# An antibody Fv against phosphoribosyl-ATP pyrophosphatase

The binder covers a mostly helical surface of phosphoribosyl-ATP pyrophosphatase from Chloroflexota. Aromatic side chains lie there among acidic and basic ones, and a short glycine and serine loop adds to the site.

Target sequence: MSDVLETLFATILDRQANPRPGSYTARLLDAGEDEVLKKVGEEAMEVILAAKGQGDEQLIFEVADLFYHLLVLLAARGLTLADVEAELVQRRR

Starting Fv: VH: EVQLVQSGAEVKKPGESLKISCRGSGYTFTSYAIGWVRQMPGKGLEWMGIIYPDDSDTRYSPSFQGQVTISADKSINTAYLQWSSLKASDTAMYYCARVGKFEEYGSLFLDYWGQGTLVTVSS VL: DIQMTQSPSSLSASVGDRVTITCRASQSFSDHRNWYQQKPGKTPKLLIYALSILHSGVPSRFSGSGSGTDFTLTISSLQPEDFATYYCQQQYNRYRYSFGQGTKVEIK

Co-folded model of the target and the binder:
């Protein structure tokens, strides 16, 4: 597993447990699941637009944003990055 | 406290070279990008480009590509903006600004600004 | 390049007025949107980042919102110290930012 994604998820969990002023994660979680779901959809669209004509650097930027919001969604549902990895591991069989 | 201190005002003639500086203090200089912003007299803010001082990763707005050089010397916590040959149209205020990080989100906004360096280019 | 269209370019208002400034980006990029305030002869300062989060020390009368290609800055009750020029900004990626042309808020 990437240390970067694990570290990001740990930070998201910390902001969920210890909200503080100015935290984007804490703000998203406080706004509720519908706002998180909306952001996931928006970032997925931005990935598509980047892939269709904005170049590879922009595509990487939008994929990173999508990953972040997906991790927030997992945290909001009490799921973990490890749950997703376990599913991916099963697919290798 | 986070501070960005820029070099002083410059009066130059067309064709001369110039290098202006932006010194950061009160934070870990190599952990944040520095952006450069131009403001022509009576006009708005224009993005020029950015440098990440830790590895000197540098990118320019298309309008400024090939027109200026952005660089940094991380050993003295300083970023630079330089011209090899100034034009009268380079007359402007030039700001450096730190690119703030949103812990979970990354580099996003210009949270601390230098005081500006006024560059006047005239015959 | 991403075009930022800020409206109005100037406005006159009285203390206590509600003021709304709008920016339109040529492409939708979600919450990578910021606002800056610049008083005459002074350096710009960050007001709002990530669409709607107030920077430290910014009064609660300022708010940001938006969806799609449009985003707004609202001052709920204009104060004497709020007469300034306001700039929107969108982050395109970790290298590229674009400013609106500015909105000058003046005393009526």
């Amino acid at each position: 597993m990437s240390d970067v994604l694990e570290t990001l998820f740990a930070t998201i969990l910390d902001r969920q447990a210890n909200p503080r002023p100015g935290s984007y994660t804490a703000r998203l979680l406080d706004a509720g699941e519908d706002e998180v779901l909306k952001k996931v959809g928006e970032e997925a669209m931005e990935v598509i637009l980047a892939a269709k004509g904005q170049g590879d650097e922009q595509l990487i930027f939008e994929v990173a944003d999508l990953f972040y919001h997906l991790l927030v969604l997992l945290a909001a549902r009490g799921l973990t990055l490890a749950d997703v990895e376990a599913e991916l591991v099963q697919r290798r069989r | 406290e986070v501070q960005l201190v820029q070099s002083g005002a410059e009066v130059k003639k067309p064709g001369e070279s110039l290098k202006i500086s932006c010194r950061g203090s009160g934070y870990t200089f190599t952990s944040y990008a520095i952006g450069w912003v131009r403001q022509m007299p009576g006009k708005g803010l224009e993005w020029m480009g950015i440098i990440y001082p830790d590895d000197s990763d540098t990118r320019y707005s298309p309008s400024f590509q090939g027109q200026v050089t952005i660089s940094a010397d991380k050993s003295i916590n300083t970023a630079y903006l330089q011209w090899s040959s100034l034009k009268a149209s380079d007359t402007a205020m030039y700001y450096c600004a730190r690119v703030g990080k949103f812990e979970e989100y990354g580099s996003l906004f210009l949270d601390y600004w230098g005081q500006g360096t006024l560059v006047t280019v005239s015959s | 390049d991403i075009q930022m269209t800020q409206s109005p370019s100037s406005l006159s208002a009285s203390v206590g007025d509600r003021v709304t400034i709008t920016c339109r980006a040529s492409q939708s990029f979600s919450d990578h949107r910021n606002w800056y305030q610049q008083k005459p002869g002074k350096t710009p300062k960050l007001l709002i980042y990530a669409l709607s989060i107030l920077h430290s020390g910014v009064p609660s009368r300022f708010s940001g919102s938006g969806s799609g290609t449009d985003f707004t800055l609202t001052i709920s009750s204009l104060q004497p110290e709020d007469f300034a020029t306001y700039y929107c900004q969108q982050q395109y990626n970790r290298y590229r930012y674009s400013f609106g042309q500015g909105t000058k808020v003046e005393i009526k």

All structures and binding outcomes described here come from computation rather than measurement. The prefixes H: and L: mark the binder's heavy and light chains, and unprefixed residues belong to the target. Numbering is sequential along each chain.

In the starting design, CDR-H3 lies against Arg15, Tyr24 and Tyr68, while CDR-L1 reaches Lys39, Phe61 and Asp65. CDR-L2 meets Arg27, CDR-L3 covers Glu57 and Gln58, and H:Arg59 of CDR-H2 forms a salt bridge with Glu57.

## The light chain near Arg27 and Glu46

L:Ser52→Ala removes a CDR-L2 hydroxyl that hydrogen bonds to Arg27. Predicted binding is essentially unchanged, and the serine stays. Alanine finds no lasting partner, which suggests that this hydrogen bond is worth little.

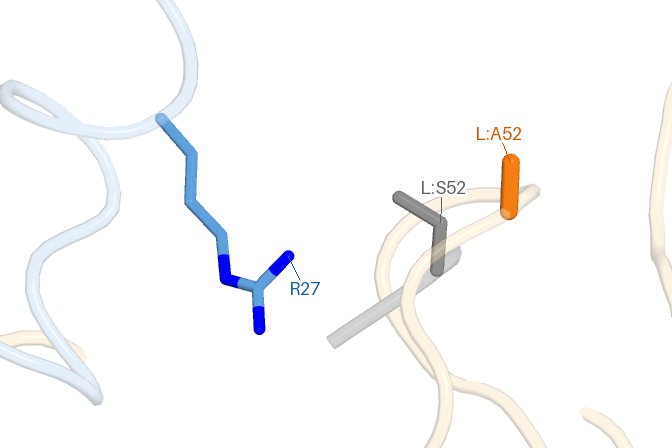
L:Ser52→Ala beside Arg27, with the old side chain in gray, the new one in orange and target residues in blue. The close-ups each come from a single predicted structure, whose polar contacts are dashed; a bond that most other predictions lack is treated as absent in the text.

L:Phe29→His replaces a CDR-L1 ring that only grazes Glu46, Gln54, Gln58 and Glu62. The result is a predicted gain, and this mutant becomes the best design so far. The residue now makes a backbone hydrogen bond with Glu46. A smaller, polar ring probably suits these acids and amides better than a hydrophobic one.

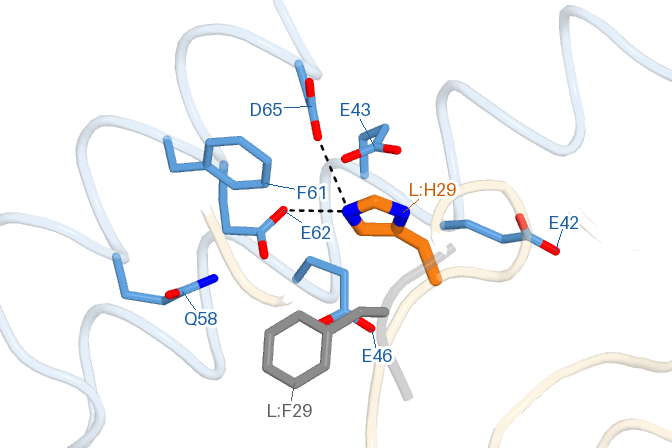
L:Phe29→His with Glu46, Gln58, Glu62 and neighboring target residues.

## CDR-H3 and CDR-L3

H:Glu104→His alters a CDR-H3 residue that hydrogen bonds to Ser23 and Thr25 and rests against Thr25 and Tyr68. The substitution is computed to be unfavorable and is dropped. Histidine lies against Leu8 and Thr11 instead, and H:Phe102 loses touch with Gly22. The new packing apparently cannot replace the acid's hydrogen bonds.

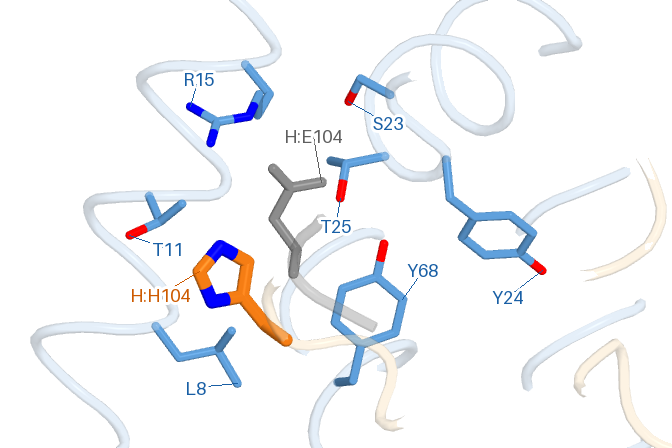
H:Glu104→His among Leu8, Thr11, Ser23, Thr25 and Tyr68.

H:Tyr105→Asp + L:Arg94→Trp changes both third loops. The tyrosine nestles against Tyr24, Tyr68 and His69, whereas the arginine only brushes Phe61. The pair brings a large predicted loss and is discarded. The binder can no longer be placed reliably, so no new contacts can be described. Putting a charge among aromatic rings is a plausible cause, but the bulky tryptophan may also contribute.

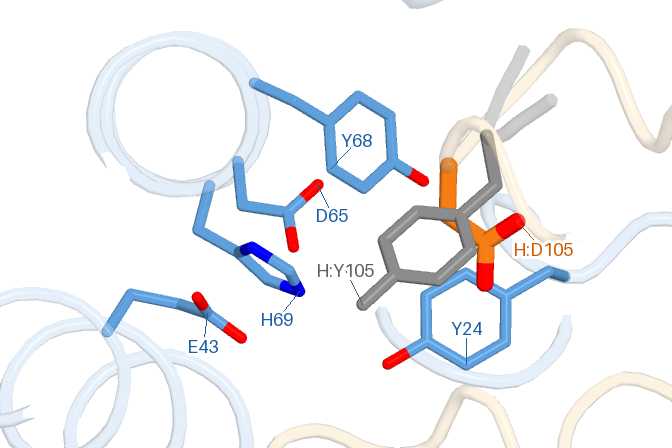
The H:Tyr105→Asp part of the double mutant, with Tyr24, Tyr68 and His69.

L:Arg94→Tyr changes only that CDR-L3 arginine at the edge of Phe61. It is predicted to destabilize the complex, so arginine remains. Tyrosine makes no persistent target contact. Of its neighbors, L:Asn93 loses a hydrogen bond to Gln58 and L:Tyr95 gains one to Glu57. The arginine may therefore help shape the loop, another reason not to blame the double mutant's loss on its heavy chain alone.

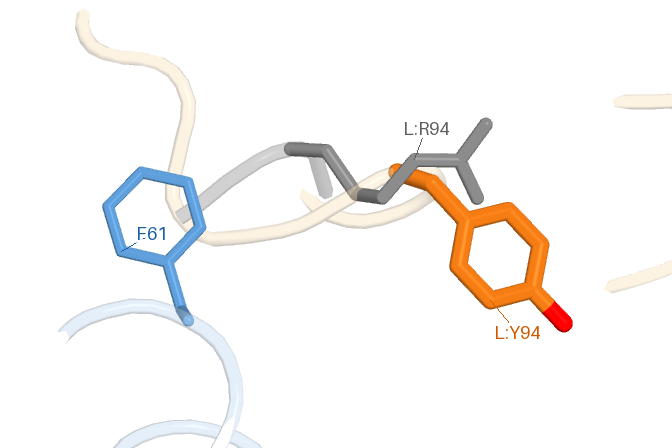
L:Arg94→Tyr beside Phe61.

## The light chain around Tyr24, Arg27 and Lys39

L:Asp31→Ile removes a CDR-L1 acid that forms a salt bridge with Lys39, hydrogen bonds to Tyr24 and lies against both. A predicted loss follows, and the mutant is set aside. Isoleucine keeps only the packing against Tyr24, while CDR-H3 loses contacts with Gly22, Ser23 and His69. The likely cost is that a hydrocarbon cannot pair with a charge or a hydroxyl.

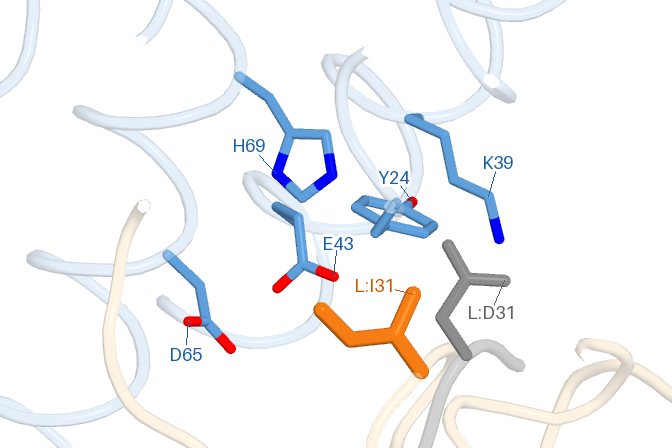
L:Asp31→Ile with Tyr24, Lys39 and His69.

L:Asp31→Met offers the aspartate's partners, Tyr24 and Lys39, a flexible, unbranched side chain. This too is computed to be unfavorable, and aspartate is retained. Methionine touches only Tyr24, and CDR-H3 again sheds contacts. Two differently shaped hydrophobic residues fare alike, which points to the missing carboxylate more than to shape.

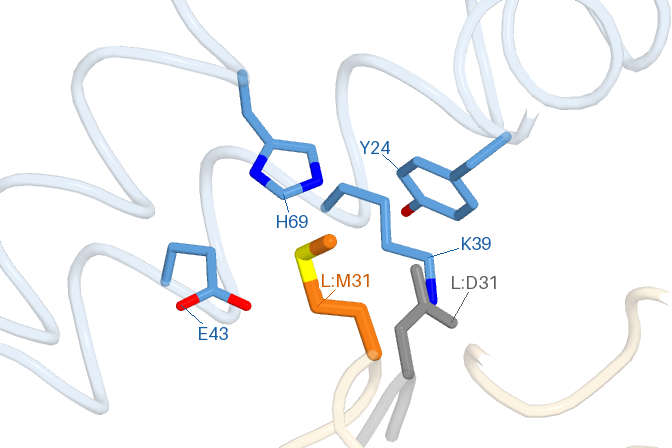
L:Asp31→Met with Tyr24, Lys39 and Glu43.

L:Tyr49→Asp changes a framework residue with no sustained target contact. The computed effect is neutral, and tyrosine stays. Aspartate does not engage the target either, so its charge seems to gain nothing from nearby Arg27.

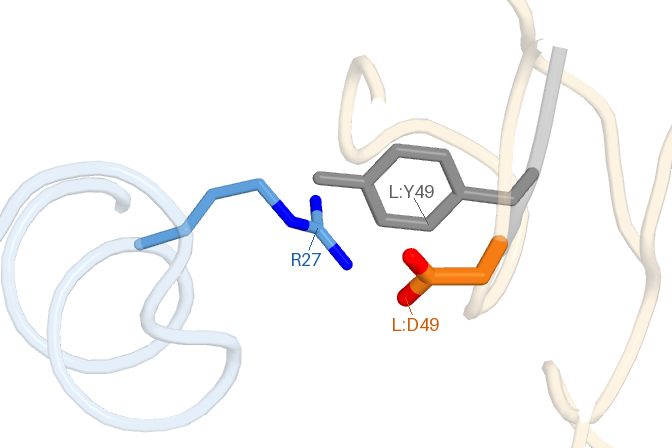
L:Tyr49→Asp and the target's Arg27.

## CDR-H3 between Arg15 and Thr25

H:Glu103→Asp shortens an acid that forms salt bridges with Arg15 and Arg20. The substitution is predicted to stabilize the complex and is carried forward with L:His29. Aspartate trades both bridges for a hydrogen bond to the backbone of Tyr24. Elsewhere, L:His29 gains a hydrogen bond to Glu46 and L:His32 settles against Asp65, although H:Glu104 leaves Tyr68. Salt bridges between long, flexible side chains often contribute little, and a short link to the backbone may seat the loop better.

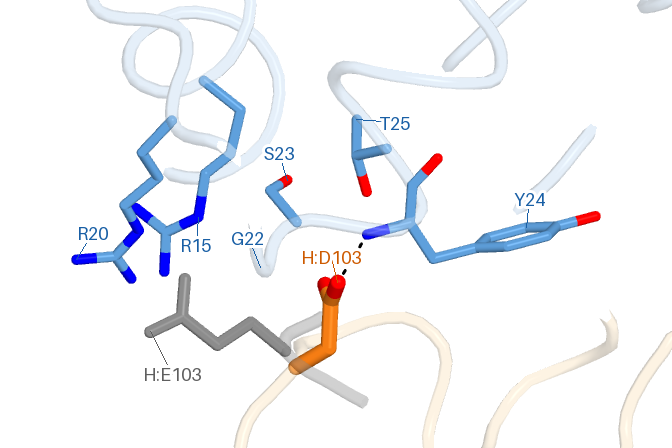
H:Glu103→Asp with Arg15, Arg20 and Tyr24.

H:Asp103→Leu + H:Glu104→Asp replaces that aspartate, bonded to Tyr24, along with its neighbor. At this stage the glutamate lies against Leu8, Thr11 and Arg15, forms a salt bridge with Arg15 and hydrogen bonds to Thr25. Together the substitutions give a predicted gain, making this the best design so far.

Leucine only skims Leu8, Thr11 and Arg15. H:Asp104 gives up the salt bridge but keeps the Thr25 bond and fits against Thr11 and Tyr68. In the light chain, L:Ser30 gains a backbone hydrogen bond with Glu46 as a few other contacts lapse. The shorter acid may fit its site better, or one less charge in the loop may help, but neither substitution is tested alone.

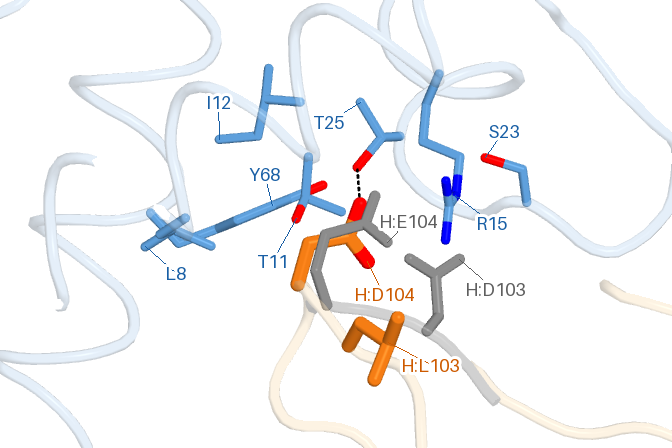
H:Asp103→Leu + H:Glu104→Asp among Leu8, Thr11, Arg15, Thr25 and Tyr68.

## Along CDR-L1 and CDR-L2

L:Ser28→Val alters a CDR-L1 residue in marginal contact with Glu46. The prediction hardly moves, and serine is kept. Valine is just as loosely engaged, as expected of a position on the rim.

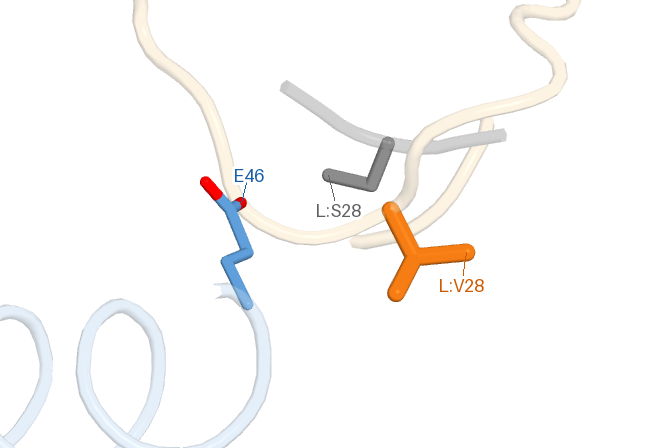
L:Ser28→Val beside Glu46.

L:His32→Tyr enlarges a CDR-L1 ring that leans on Phe61 and hydrogen bonds to Asp65. It is predicted to destabilize the complex severely and is not adopted. Yet tyrosine keeps both interactions and adds packing against Asp65, and only the contact of H:Asp104 with Tyr68 disappears. These changes do not explain so large an effect, though crowding by the longer side chain is possible.

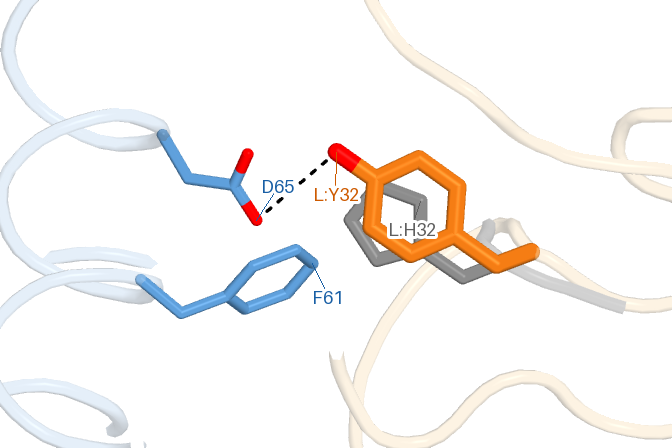
L:His32→Tyr with Phe61 and Asp65.

L:Ser52→Gly strips the side chain from a CDR-L2 residue that now meets Arg27 through a backbone hydrogen bond. No appreciable change is predicted, and serine again stays. Glycine preserves that bond, although the one between L:Ser30 and Glu46 is lost. As with alanine, the hydroxyl appears dispensable.

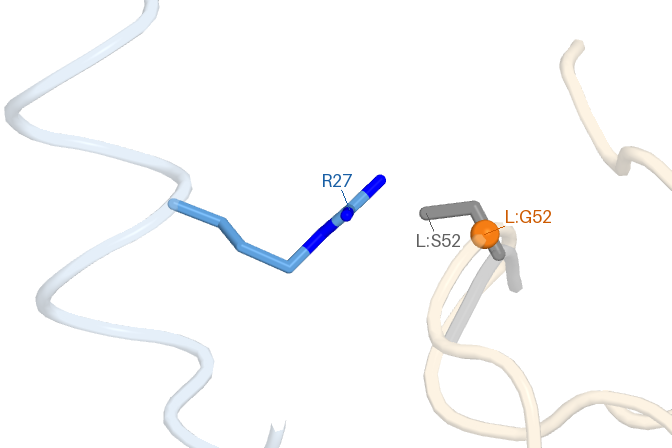
L:Ser52→Gly beside Arg27.

## CDR-H3 at Thr11, Thr25 and Tyr68

H:Asp104→Thr puts a neutral, branched residue where the acid touches Thr11 and Tyr68 and hydrogen bonds to Thr25. The predicted loss is large, so aspartate stays. Of these contacts, threonine retains only Tyr68, and light-chain contacts shift as well. Its hydroxyl seems unable to stand in for the carboxylate at Thr25.

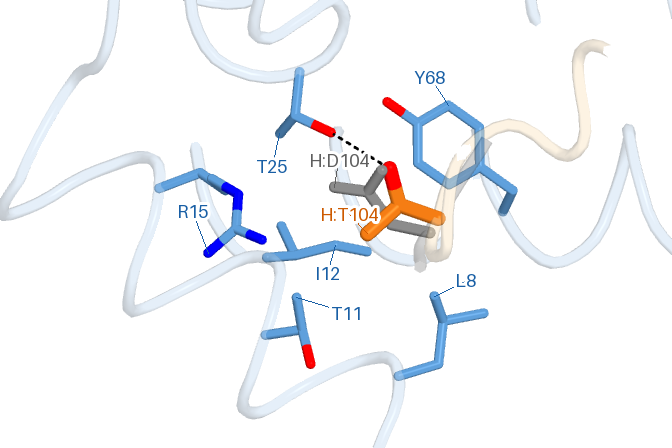
H:Asp104→Thr with Thr11, Thr25 and Tyr68.

H:Asp104→Gly removes altogether the side chain that contacts Thr11, Thr25 and Tyr68. The mutant is computed to be strongly unfavorable and is dropped. Glycine scarcely reaches Leu8 and Tyr68. H:Tyr105 and H:Gly106 pick up contacts with Asp65, while L:Asp31 leaves Tyr24 and approaches the like-charged Glu42. Histidine, threonine and glycine all lack the Thr25 bond that both acids make, so it may help position the wider interface.

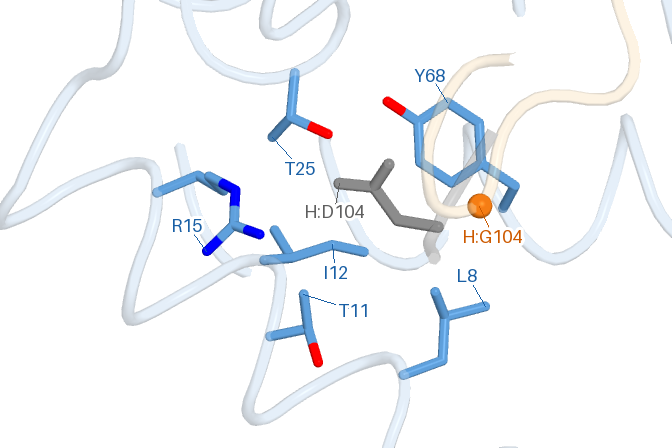
H:Asp104→Gly with Leu8, Thr25 and Tyr68.

## The interface as a whole

The best design overall carries H:Glu103→Leu + H:Glu104→Asp + L:Phe29→His. It shows a large predicted gain over the start, and its interface is modelled with confidence.

Final Fv: VH: EVQLVQSGAEVKKPGESLKISCRGSGYTFTSYAIGWVRQMPGKGLEWMGIIYPDDSDTRYSPSFQGQVTISADKSINTAYLQWSSLKASDTAMYYCARVGKFLDYGSLFLDYWGQGTLVTVSS VL: DIQMTQSPSSLSASVGDRVTITCRASQSHSDHRNWYQQKPGKTPKLLIYALSILHSGVPSRFSGSGSGTDFTLTISSLQPEDFATYYCQQQYNRYRYSFGQGTKVEIK

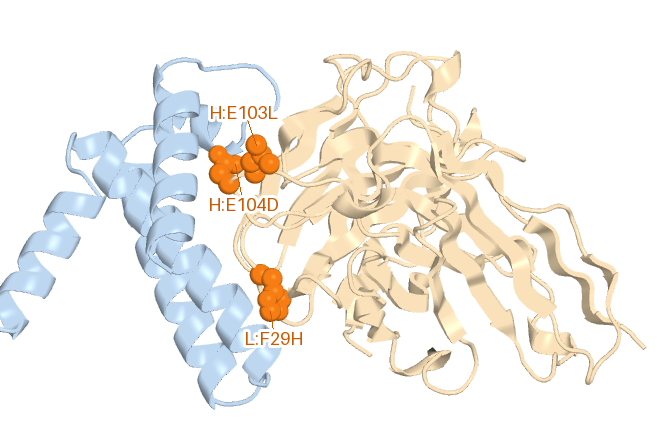
The final complex, with the target in pale blue, the binder in pale orange and side chains that differ from the start as orange spheres.

The predictions favor an acid at H:104 that hydrogen bonds to Thr25, best of all aspartate paired with leucine at H:103. Salt bridges from H:103 to the target's arginines appear unnecessary. In CDR-L1, they favor aspartate at L:31 for Tyr24 and Lys39, histidine at L:32 for Phe61 and Asp65, and histidine at L:29, which hydrogen bonds to Glu62 in the final model. The ring of H:Tyr105 against Tyr24, Tyr68 and His69 is probably worth keeping, though it is changed only in a double mutant.

L:28, L:49 and L:52 tolerate the substitutions tried, with no predicted benefit. The predictions argue against removing the acid at H:104, making L:31 hydrophobic, enlarging L:32 to tyrosine or placing an aromatic ring at L:94.